Student: A loop aspartate, contacted by both chains of an antibody Fv, stands out at this site on the carboxypeptidase regulatory-like domain-containing protein.

The target is: MNFQPLHKRTLLHTALFILAVTCSLFANAQGHVVFKGSILMANSTNAEVSMIVTDGVDTMDVMIGRHGQYNFAVPANEIVSVIVTSENHITKEIKLDTHNAPEAKGPFARTAQVEFYVELEPQSTTQPMMYSGLAGSIYFAPQGEGVRTMIVPTPQPKNMLVSNTFTAAL

The starting binder is: VH: QVQLVQSGSEVKKPGASVTVSCKASGYTFNNYAIHWVRQAPGQGLEWIGWIYLISGNTNYGQKFEDRVSMTRETSISTAYMELRSLRSDDTAVYYCLTVLNIRGRLFYYWGQGTLVTVSS VL: DIQMTQSPSTLSASVGDRVTITCRASQTINNKLAWYQQKPGKAPNILIYKASNLYNGVPARFSGGGSGTEFTLTISGLQPDDFATYYCQQMNLQGSTFGQGTKVEIK

The predicted pose of the binder on its target:
Amino acid sequence: MNFQPLHKRTLLHTALFILAVTCSLFANAQGHVVFKGSILMANSTNAEVSMIVTDGVDTMDVMIGRHGQYNFAVPANEIVSVIVTSENHITKEIKLDTHNAPEAKGPFARTAQVEFYVELEPQSTTQPMMYSGLAGSIYFAPQGEGVRTMIVPTPQPKNMLVSNTFTAAL
Amino acid sequence: QVQLVQSGSEVKKPGASVTVSCKASGYTFNNYAIHWVRQAPGQGLEWIGWIYLISGNTNYGQKFEDRVSMTRETSISTAYMELRSLRSDDTAVYYCLTVLNIRGRLFYYWGQGTLVTVSS
Amino acid sequence: DIQMTQSPSTLSASVGDRVTITCRASQTINNKLAWYQQKPGKAPNILIYKASNLYNGVPARFSGGGSGTEFTLTISGLQPDDFATYYCQQMNLQGSTFGQGTKVEIK
């Protein structure tokens, strides 16, 4: 696991959609979107990871598997934040917006699925870094035009001759 | 026993600023948001904004965006709301609140309220 | 911002009556609605969360219903302690809005 441009880019695809089957005969069940992926920790060892999902009222911990994997569902027409923290790493907050998510229609429709990963970068030992806001967002374009992402570049220490290295991570 | 204890009442003149504090106890402060709500005398409830304590990120009501700042000091489990450029119609009781999820059930906790009076 | 329209503004009722208060959202809020009771000089008290979940310690005569854009608070068998002002609140990551309130008065 590392921040190498080409290898890391294959892990940042948010391209997997599975539409849920919806049956109106069963009380108009609300659709949802499944978000799944893995936590990646560049050059880090045994730090514990906390992943919290909140909708502004309810806050829930996300179970992180032995290999850093996570899987959770968000109802349609909602906006949530995913907050990922680990000791000595830069905290990331990612907004997930399920408005405009494809709704399952017809007998073969499946729940939409979005795959993304979260790469945690080590905190600087000399110049503490943090995002001023969101580290990124995932949303659906209007009229079924698919998933979009916005990624905020990792904060850089000032006063240094440093080449910028951007990760393709959320 | 979860508690939110707010700072005492304030009397301010128009144009001044006020900061209301909200000290939390009895739960893991960083895992939850603090919301701020006010109620002018004889009026309904009005949401001001919130702060996510672990990230420090905020979201403010459109009416307040230009005049409010929300911060926190995690080492003492305290959230702060500053309202600037006070006007007489900012006279209100200001509340903080948090919502905890404990085994799938939600628990709402309100501070006792802080009266801020703005008069010339 | 999401607008919450609460009705009626004032409701006169007698002990034992069944009363219903309605709250309408300007767009879907799924089940992200709470109901509060407030008495003069006191902070609001939560009654219902997530549209229909009765808060711990709240009497069973209170119930909530609805989803999406239309929500109700029902008090079955009104008691003297229930004369108060009631507010609905939607809250999501983008913000929160309260209804304007419904004052329940004794007749």
């Amino acid at each position: 696991m590392n921040f190498q441009p080409l290898h890391k880019r294959t892990l940042l695809h948010t391209a997997l959609f599975i539409l849920a089957v919806t049956c109106s005969l069963f009380a108009n069940a609300q659709g949802h979107v499944v978000f799944k992926g893995s936590i990646l920790m560049a050059n880090s060892t045994n730090a514990e990871v906390s992943m919290i999902v909140t909708d502004g009222v309810d806050t829930m911990d996300v179970m992180i598997g032995r290999h850093g994997q996570y899987n959770f569902a968000v109802p349609a027409n909602e906006i949530v934040s995913v907050i990922v923290t680990s000791e000595n790493h830069i905290t990331k907050e990612i907004k997930l917006d399920t408005h405009n998510a494809p709704e399952a229609k017809g007998p073969f429709a499946r729940t939409a699925q979005v795959e993304f990963y979260v790469e945690l970068e080590p905190q600087s030992t000399t110049q503490p870094m943090m995002y001023s806001g969101l580290a990124g967002s995932i949303y659906f374009a209007p009229q079924g035009e698919g998933v979009r992402t916005m990624i905020v570049p990792t904060p850089q220490p000032k006063n240094m001759l440093v080449s910028n290295t951007f990760t393709a991570a959320l | 026993q979860v508690q939110l204890v707010q700072s005492g009442s304030e009397v301010k003149k128009p144009g001044a600023s006020v900061t209301v504090s909200c000290k939390a106890s009895g739960y893991t402060f960083n895992n939850y948001a603090i919301h701020w709500v006010r109620q002018a005398p004889g009026q309904g409830l009005e949401w001001i904004g919130w702060i996510y304590l672990i990230s420090g990120n905020t979201n403010y009501g459109q009416k307040f965006e230009d005049r409010v700042s929300m911060t926190r000091e995690t080492s003492i489990s305290t959230a702060y709301m500053e309202l600037r450029s006070l006007r007489s119609d900012d006279t209100a009781v200001y509340y903080c609140l948090t919502v905890l999820n404990i085994r799938g059930r939600l628990f709402y906790y309100w501070g006792q309220g802080t009266l801020v009076t703005v008069s010339s | 911002d999401i607008q919450m329209t609460q009705s009626p503004s004032t409701l006169s009722a007698s002990v034992g009556d069944r009363v219903t208060i309605t709250c309408r959202a300007s767009q879907t809020i799924n089940n992200k609605l709470a109901w509060y009771q407030q008495k003069p000089g006191k902070a609001p008290n939560i009654l219902i969360y997530k549209a229909s979940n009765l808060y711990n310690g709240v009497p069973a005569r209170f119930s909530g219903g609805g989803s999406g854009t239309e929500f109700t608070l029902t008090i079955s068998g009104l008691q003297p302690d229930d004369f108060a002002t009631y507010y609905c609140q939607q809250m999501n990551l983008q913000g929160s809005t309260f209804g304007q309130g419904t004052k329940v008065e004794i007749k």

Numbering runs sequentially along each chain, not by an antibody scheme, and that aspartate is target Asp58.

Tutor: The structures and binding effects here are all model predictions, so experiments might show otherwise.

Student: Heavy Ala33 has no steady target contact. Is heavy p.Ala33Leu likely to make the binder stickier?

Tutor: Yes, likely stickier, and it becomes the baseline. Leucine reaches target Thr54 and Gly56, probably filling space that alanine leaves empty.

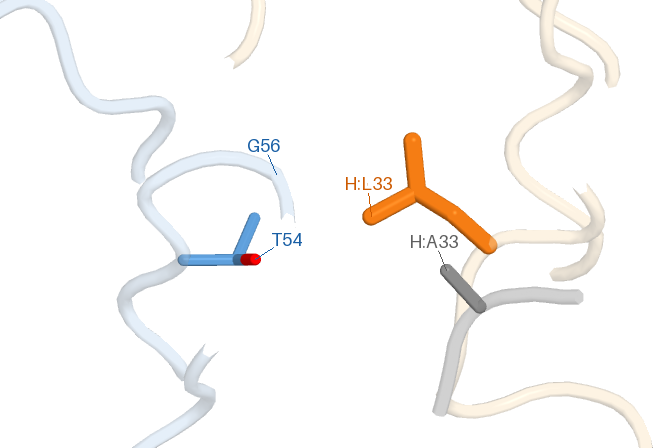
Heavy p.Ala33Leu is shown with target Thr54 and Gly56, with the old side chain gray, the new one orange and target residues blue. Here and below, any dashes link polar atoms that lie close in one sampled model; the text follows the consensus of the predictions, so the two can differ.

Student: Heavy p.Leu33Val changes that leucine, while heavy p.His35Gln replaces a histidine hydrogen-bonded to the target's Gly56 backbone. Is this variant predicted to bind more strongly?

Tutor: No, it appears far weaker, and no reliable binding arrangement emerges. Shorter reach, a disturbed hydrogen bond or both could be responsible.

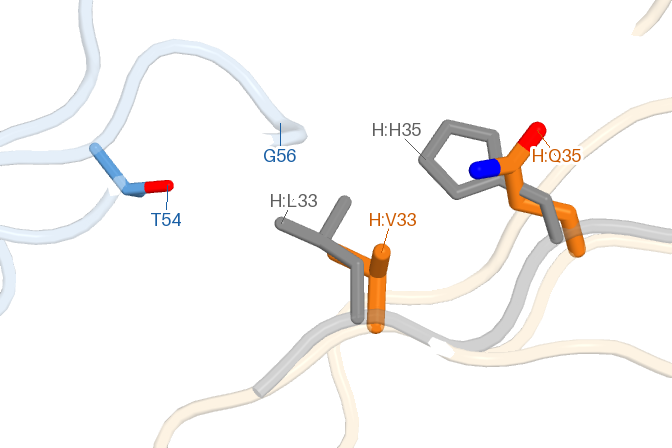
Heavy p.Leu33Val and p.His35Gln appear with target Thr54 and Gly56.

Student: Heavy Asn101 hydrogen-bonds to target Asp58. Does heavy p.Asn101Lys improve or worsen binding?

Tutor: Neither; it looks neutral in the prediction, so asparagine stays. Lysine forms a salt bridge with Asp58 and hydrogen-bonds to the target's Thr59 backbone. The cost of stripping water from the charges may cancel the gain.

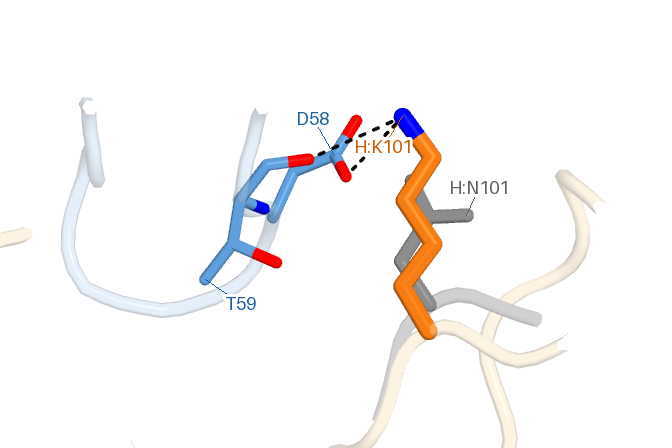
Heavy p.Asn101Lys appears with target Asp58 and Thr59.

Student: Light Leu93 lies against target residues 54–56 and 79–81, and heavy Leu33 against Thr54 and Gly56. How does light p.Leu93Met with heavy p.Leu33Trp rank against the baseline?

Tutor: The baseline is predicted to bind more strongly. Tryptophan trades target Gly56 for Ile83, while methionine keeps only Asp55 and Gly56. Either change in fit could matter.

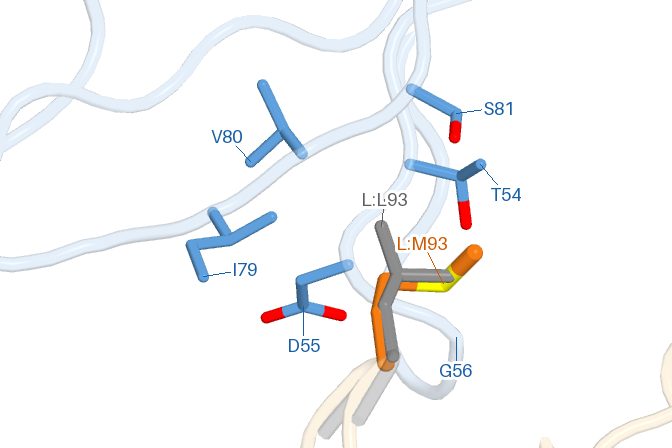
Light p.Leu93Met appears with target residues 54–56 and 79–81.

Student: Is heavy p.Asn101Tyr, replacing the asparagine bonded to target Asp58, likely to make the binder stickier?

Tutor: No, it is predicted to be far less sticky, with no dependable placement on the target. Since lysine fits here, the rigid ring may be harder to accommodate than a flexible chain.

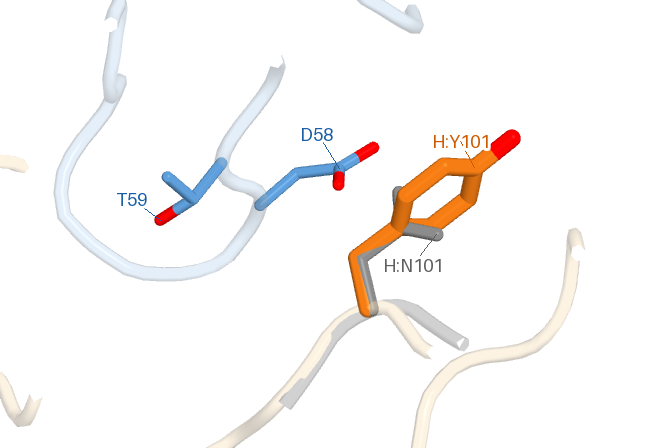
Heavy p.Asn101Tyr is overlaid on the baseline pose beside target Asp58 and Thr59.

Student: Heavy Ile54 rests on target Thr85, and light Asn31 has no steady partner. Is heavy p.Ile54Val with light p.Asn31Arg predicted to bind more strongly?

Tutor: No, it appears much weaker. Valine only grazes target Ile83 and Thr85, and arginine finds no lasting contact. Those small changes do not fully explain so large a drop.

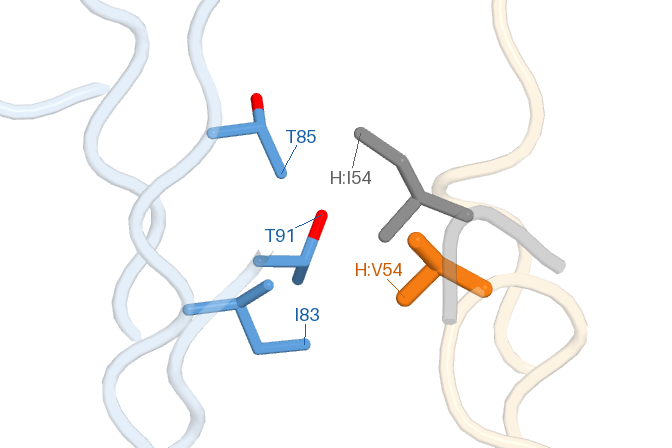
Heavy p.Ile54Val appears with target Ile83, Thr85 and Thr91.

Student: Heavy Val99 touches target Val57, and heavy Leu33 covers Thr54 and Gly56. Do heavy p.Val99Ile and p.Leu33Ala together improve or worsen binding?

Tutor: They worsen predicted binding. Isoleucine still meets Val57, but alanine loses the leucine's contacts. That undoes the earlier favorable swap, which may be explanation enough.

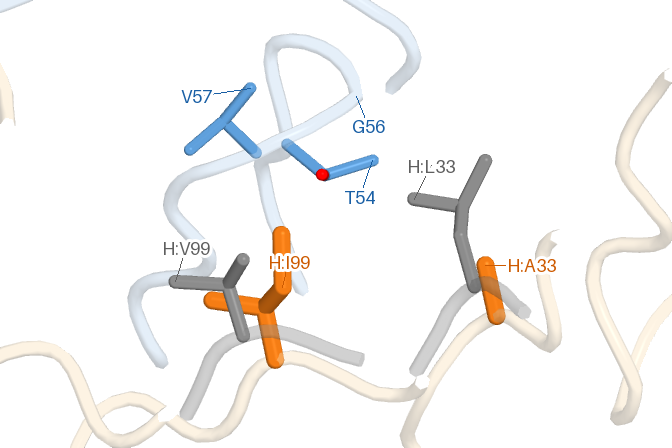
Heavy p.Val99Ile and p.Leu33Ala appear with target Thr54, Gly56 and Val57.

Student: Light Lys50 forms a salt bridge with target Asp58, while light Asn31 is unengaged. Which binds more strongly, light p.Asn31Trp with p.Lys50Asn, or the baseline?

Tutor: The baseline, by a wide predicted margin. The variant has no convincing bound structure. Removing the charge is a plausible cause, but so is adding tryptophan's bulk.

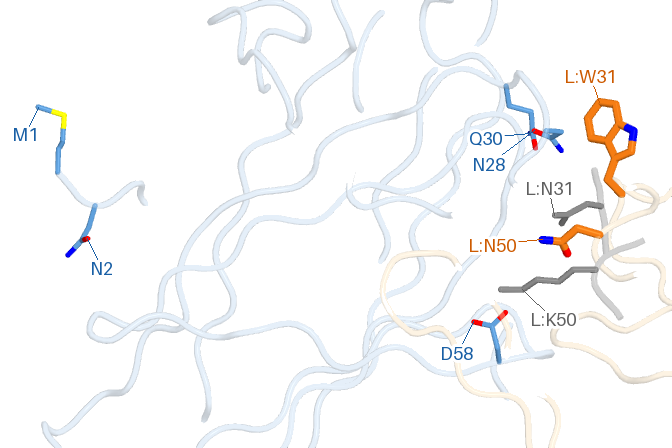
Light p.Asn31Trp and p.Lys50Asn appear with target Met1, Asn2, Asn28, Gln30 and Asp58.

Student: Heavy Val99 sits against target Val57, which heavy Tyr108 just brushes. Are heavy p.Val99Ala and p.Tyr108Lys likely to make the binder stickier?

Tutor: No, the pair is expected to be far less sticky, and its placement is uncertain. Shrinking one side chain and charging another may spoil the nonpolar surroundings of Val57.

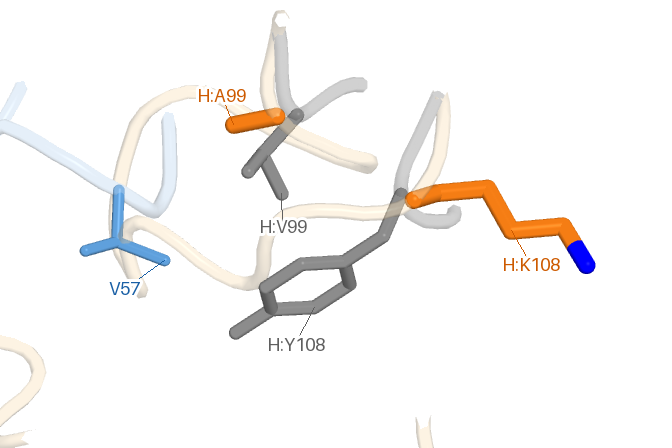
Heavy p.Val99Ala and p.Tyr108Lys are overlaid on the baseline pose beside target Val57.

Student: Heavy Asn57 hydrogen-bonds to target Glu93 and touches Gly133. Is heavy p.Asn57Arg predicted to bind more strongly?

Tutor: Yes, it appears stronger and joins heavy Leu33 in the baseline. Arginine keeps both neighbors and forms a salt bridge with Glu93, so charge pairing probably helps. Light Thr28 also picks up target Asn77.

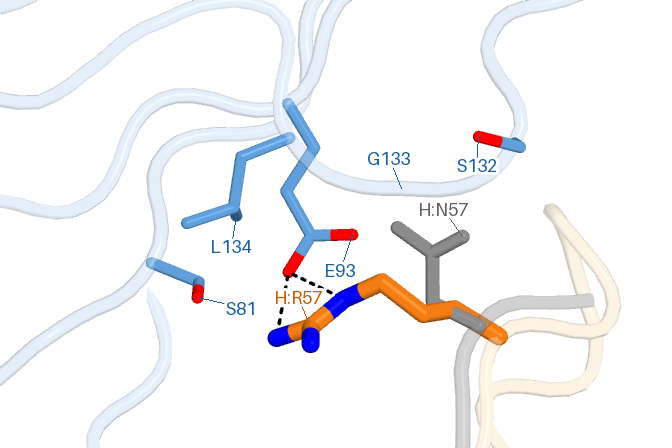
Heavy p.Asn57Arg appears with target Ser81, Glu93 and residues 132–134.

Student: Heavy Asn31 touches target Ile52, and heavy Asn101 bonds to Asp58. Do heavy p.Asn31Asp and p.Asn101Lys improve or worsen binding?

Tutor: Neither; the computed effect is neutral, and the baseline stands. Lysine again engages target Asp58 and Thr59, while aspartate lets go of Ile52, suggesting that contact is dispensable.

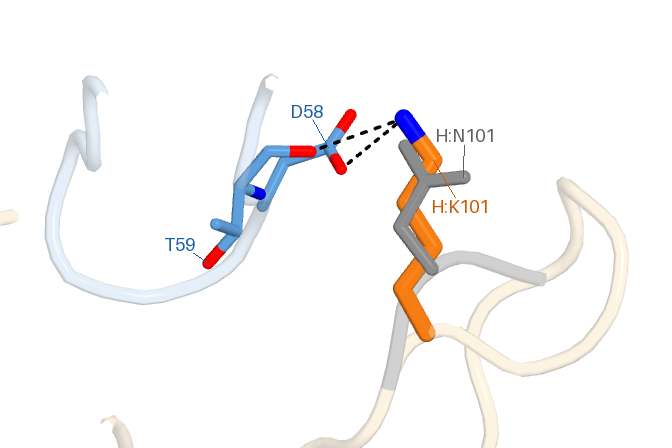
Heavy p.Asn101Lys appears with target Asp58 and Thr59.

Student: Heavy p.Asn101Leu replaces that same partner of Asp58, and light p.Leu93Ser replaces the leucine spanning target residues 54–56, Val80 and Ser81. Which is stronger, variant or baseline?

Tutor: Neither; they are modelled as equivalent, so the baseline stays. The binder shifts, and heavy Leu101 scarcely reaches Asp58. Light Ser93 adds hydrogen bonds along target residues 79–81, which may offset lost contacts.

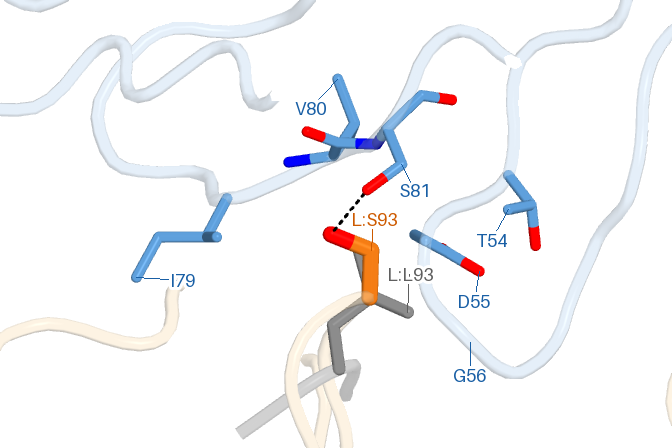
Light p.Leu93Ser appears with target residues 54–56 and 79–81.

Student: Heavy Asn31 meets target Ile52, and heavy Leu33 meets Gly56. Are heavy p.Asn31Trp and p.Leu33Glu likely to make the binder stickier?

Tutor: No, it is predicted to be much less sticky. The binder moves, though both contacts survive and tryptophan adds target Leu170. Glutamate may be unwelcome beside the acidic loop, but tryptophan could share the blame.

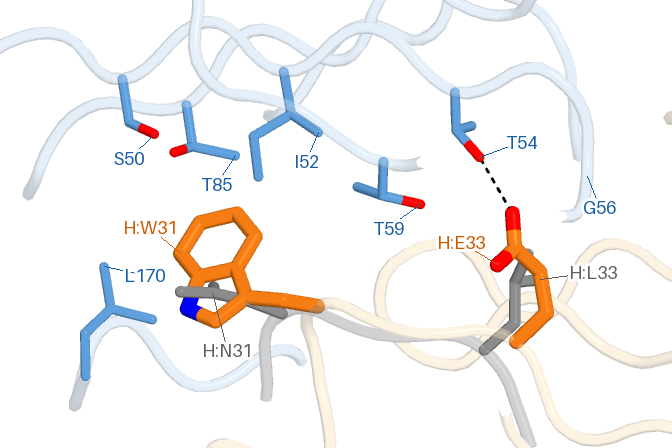
Heavy p.Asn31Trp and p.Leu33Glu appear with target residues including Ile52, Gly56 and Leu170.

Student: Heavy Tyr52 leans on target Thr54 and Ile83, and heavy Asn101 bonds to Asp58. Is heavy p.Tyr52Met with p.Asn101Lys predicted to bind more strongly?

Tutor: Yes, it appears stronger, and both swaps enter the baseline. Methionine contacts target Ile83 and Glu93, lysine pairs with Asp58, and heavy Arg57 gains a hydrogen bond to target Ser81. Lysine alone looks neutral, hinting that flexible methionine fits these strands better, but the result belongs to the pair.

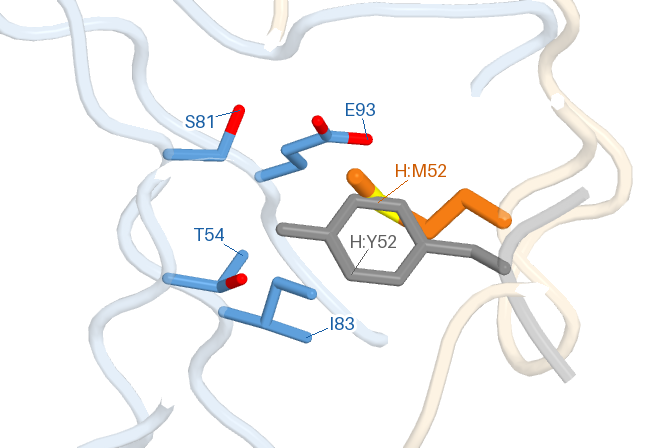
Heavy p.Tyr52Met appears with target Thr54, Ser81, Ile83 and Glu93.

Student: Heavy Ser55 skims target Glu93 and Met130, and heavy Lys101 pairs with Asp58. Do heavy p.Ser55Thr and p.Lys101Asn improve or worsen binding?

Tutor: They improve predicted binding, and both are kept. Threonine only brushes target Thr91, Glu93 and Met130, while asparagine restores its hydrogen bond to Asp58. These contacts do not clearly explain the gain.

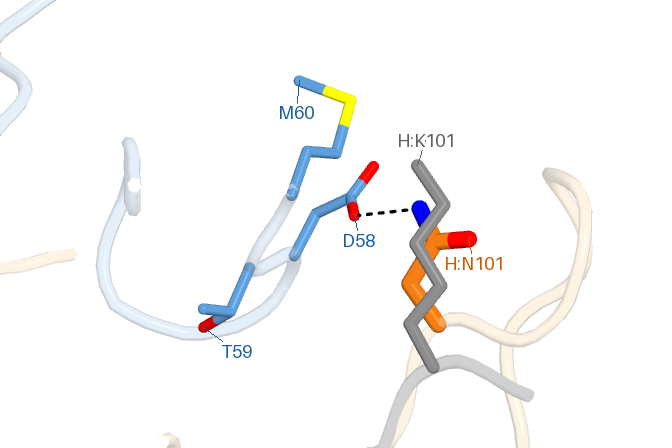
Heavy p.Lys101Asn appears with target Asp58, Thr59 and Met60.

Student: Light Leu93 spans target residues 54–56 and 79–81. How does light p.Leu93Ile rank against the baseline?

Tutor: Their predicted binding looks equivalent, so leucine stays. Isoleucine touches just target Asp55, Gly56 and Ile79, retaining the backbone hydrogen bond with Asp55. Some of leucine's packing therefore seems optional.

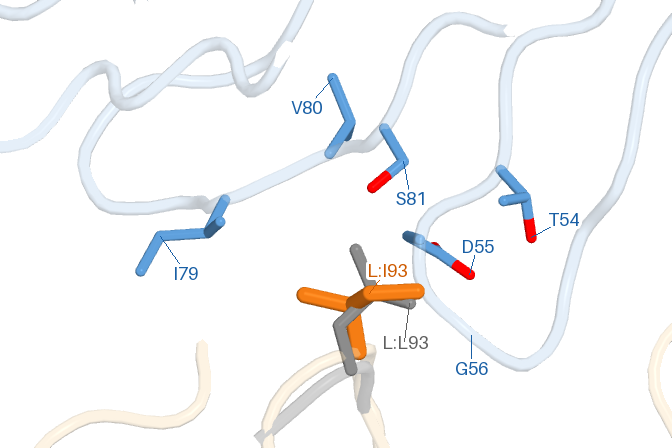
Light p.Leu93Ile appears with target residues 54–56 and 79–81.

Student: Which design comes out best overall?

Tutor: The one with heavy p.Ala33Leu, p.Tyr52Met, p.Ser55Thr and p.Asn57Arg and an unchanged light chain. It is predicted to bind far better than the start, with a confidently modelled interface.

Its sequence is: VH: QVQLVQSGSEVKKPGASVTVSCKASGYTFNNYLIHWVRQAPGQGLEWIGWIMLITGRTNYGQKFEDRVSMTRETSISTAYMELRSLRSDDTAVYYCLTVLNIRGRLFYYWGQGTLVTVSS VL: DIQMTQSPSTLSASVGDRVTITCRASQTINNKLAWYQQKPGKAPNILIYKASNLYNGVPARFSGGGSGTEFTLTISGLQPDDFATYYCQQMNLQGSTFGQGTKVEIK

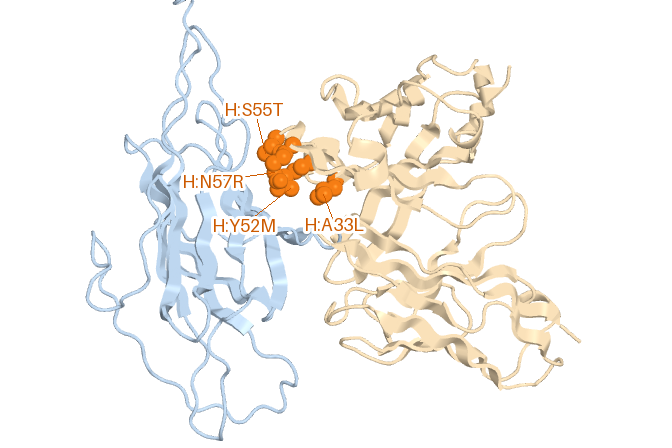
The final complex shows the target pale blue, the binder pale orange and side chains that differ from the start as orange spheres.

Student: So what does this target want from a binder?

Tutor: The predictions favor nonpolar packing at the middle of its Asp55–Asp58 loop, with positive charges facing the site's acids. Heavy Leu33 covers target Thr54 and Gly56, heavy His35 bonds to the Gly56 backbone, and heavy Val99 and light Met91 meet target Val57. Light Lys32 pairs with target Asp55 and Glu78, light Lys50 with Asp58, and heavy Arg57 with Glu93. On the strands, the favored design sets heavy Met52 and Ile54 against target Ile83, with heavy Thr55 nearby.

Asparagine suffices at heavy 101, where an extra salt bridge alone brings no predicted gain. Light 93 accepts leucine or isoleucine, and serine in one combination. The predictions disfavor tyrosine at heavy 101 and alanine at heavy 33. Less certainly, because the swaps come in pairs, they discourage valine, tryptophan or glutamate at heavy 33, shrinking heavy Ile54 or Val99, and replacing heavy His35 or light Lys50.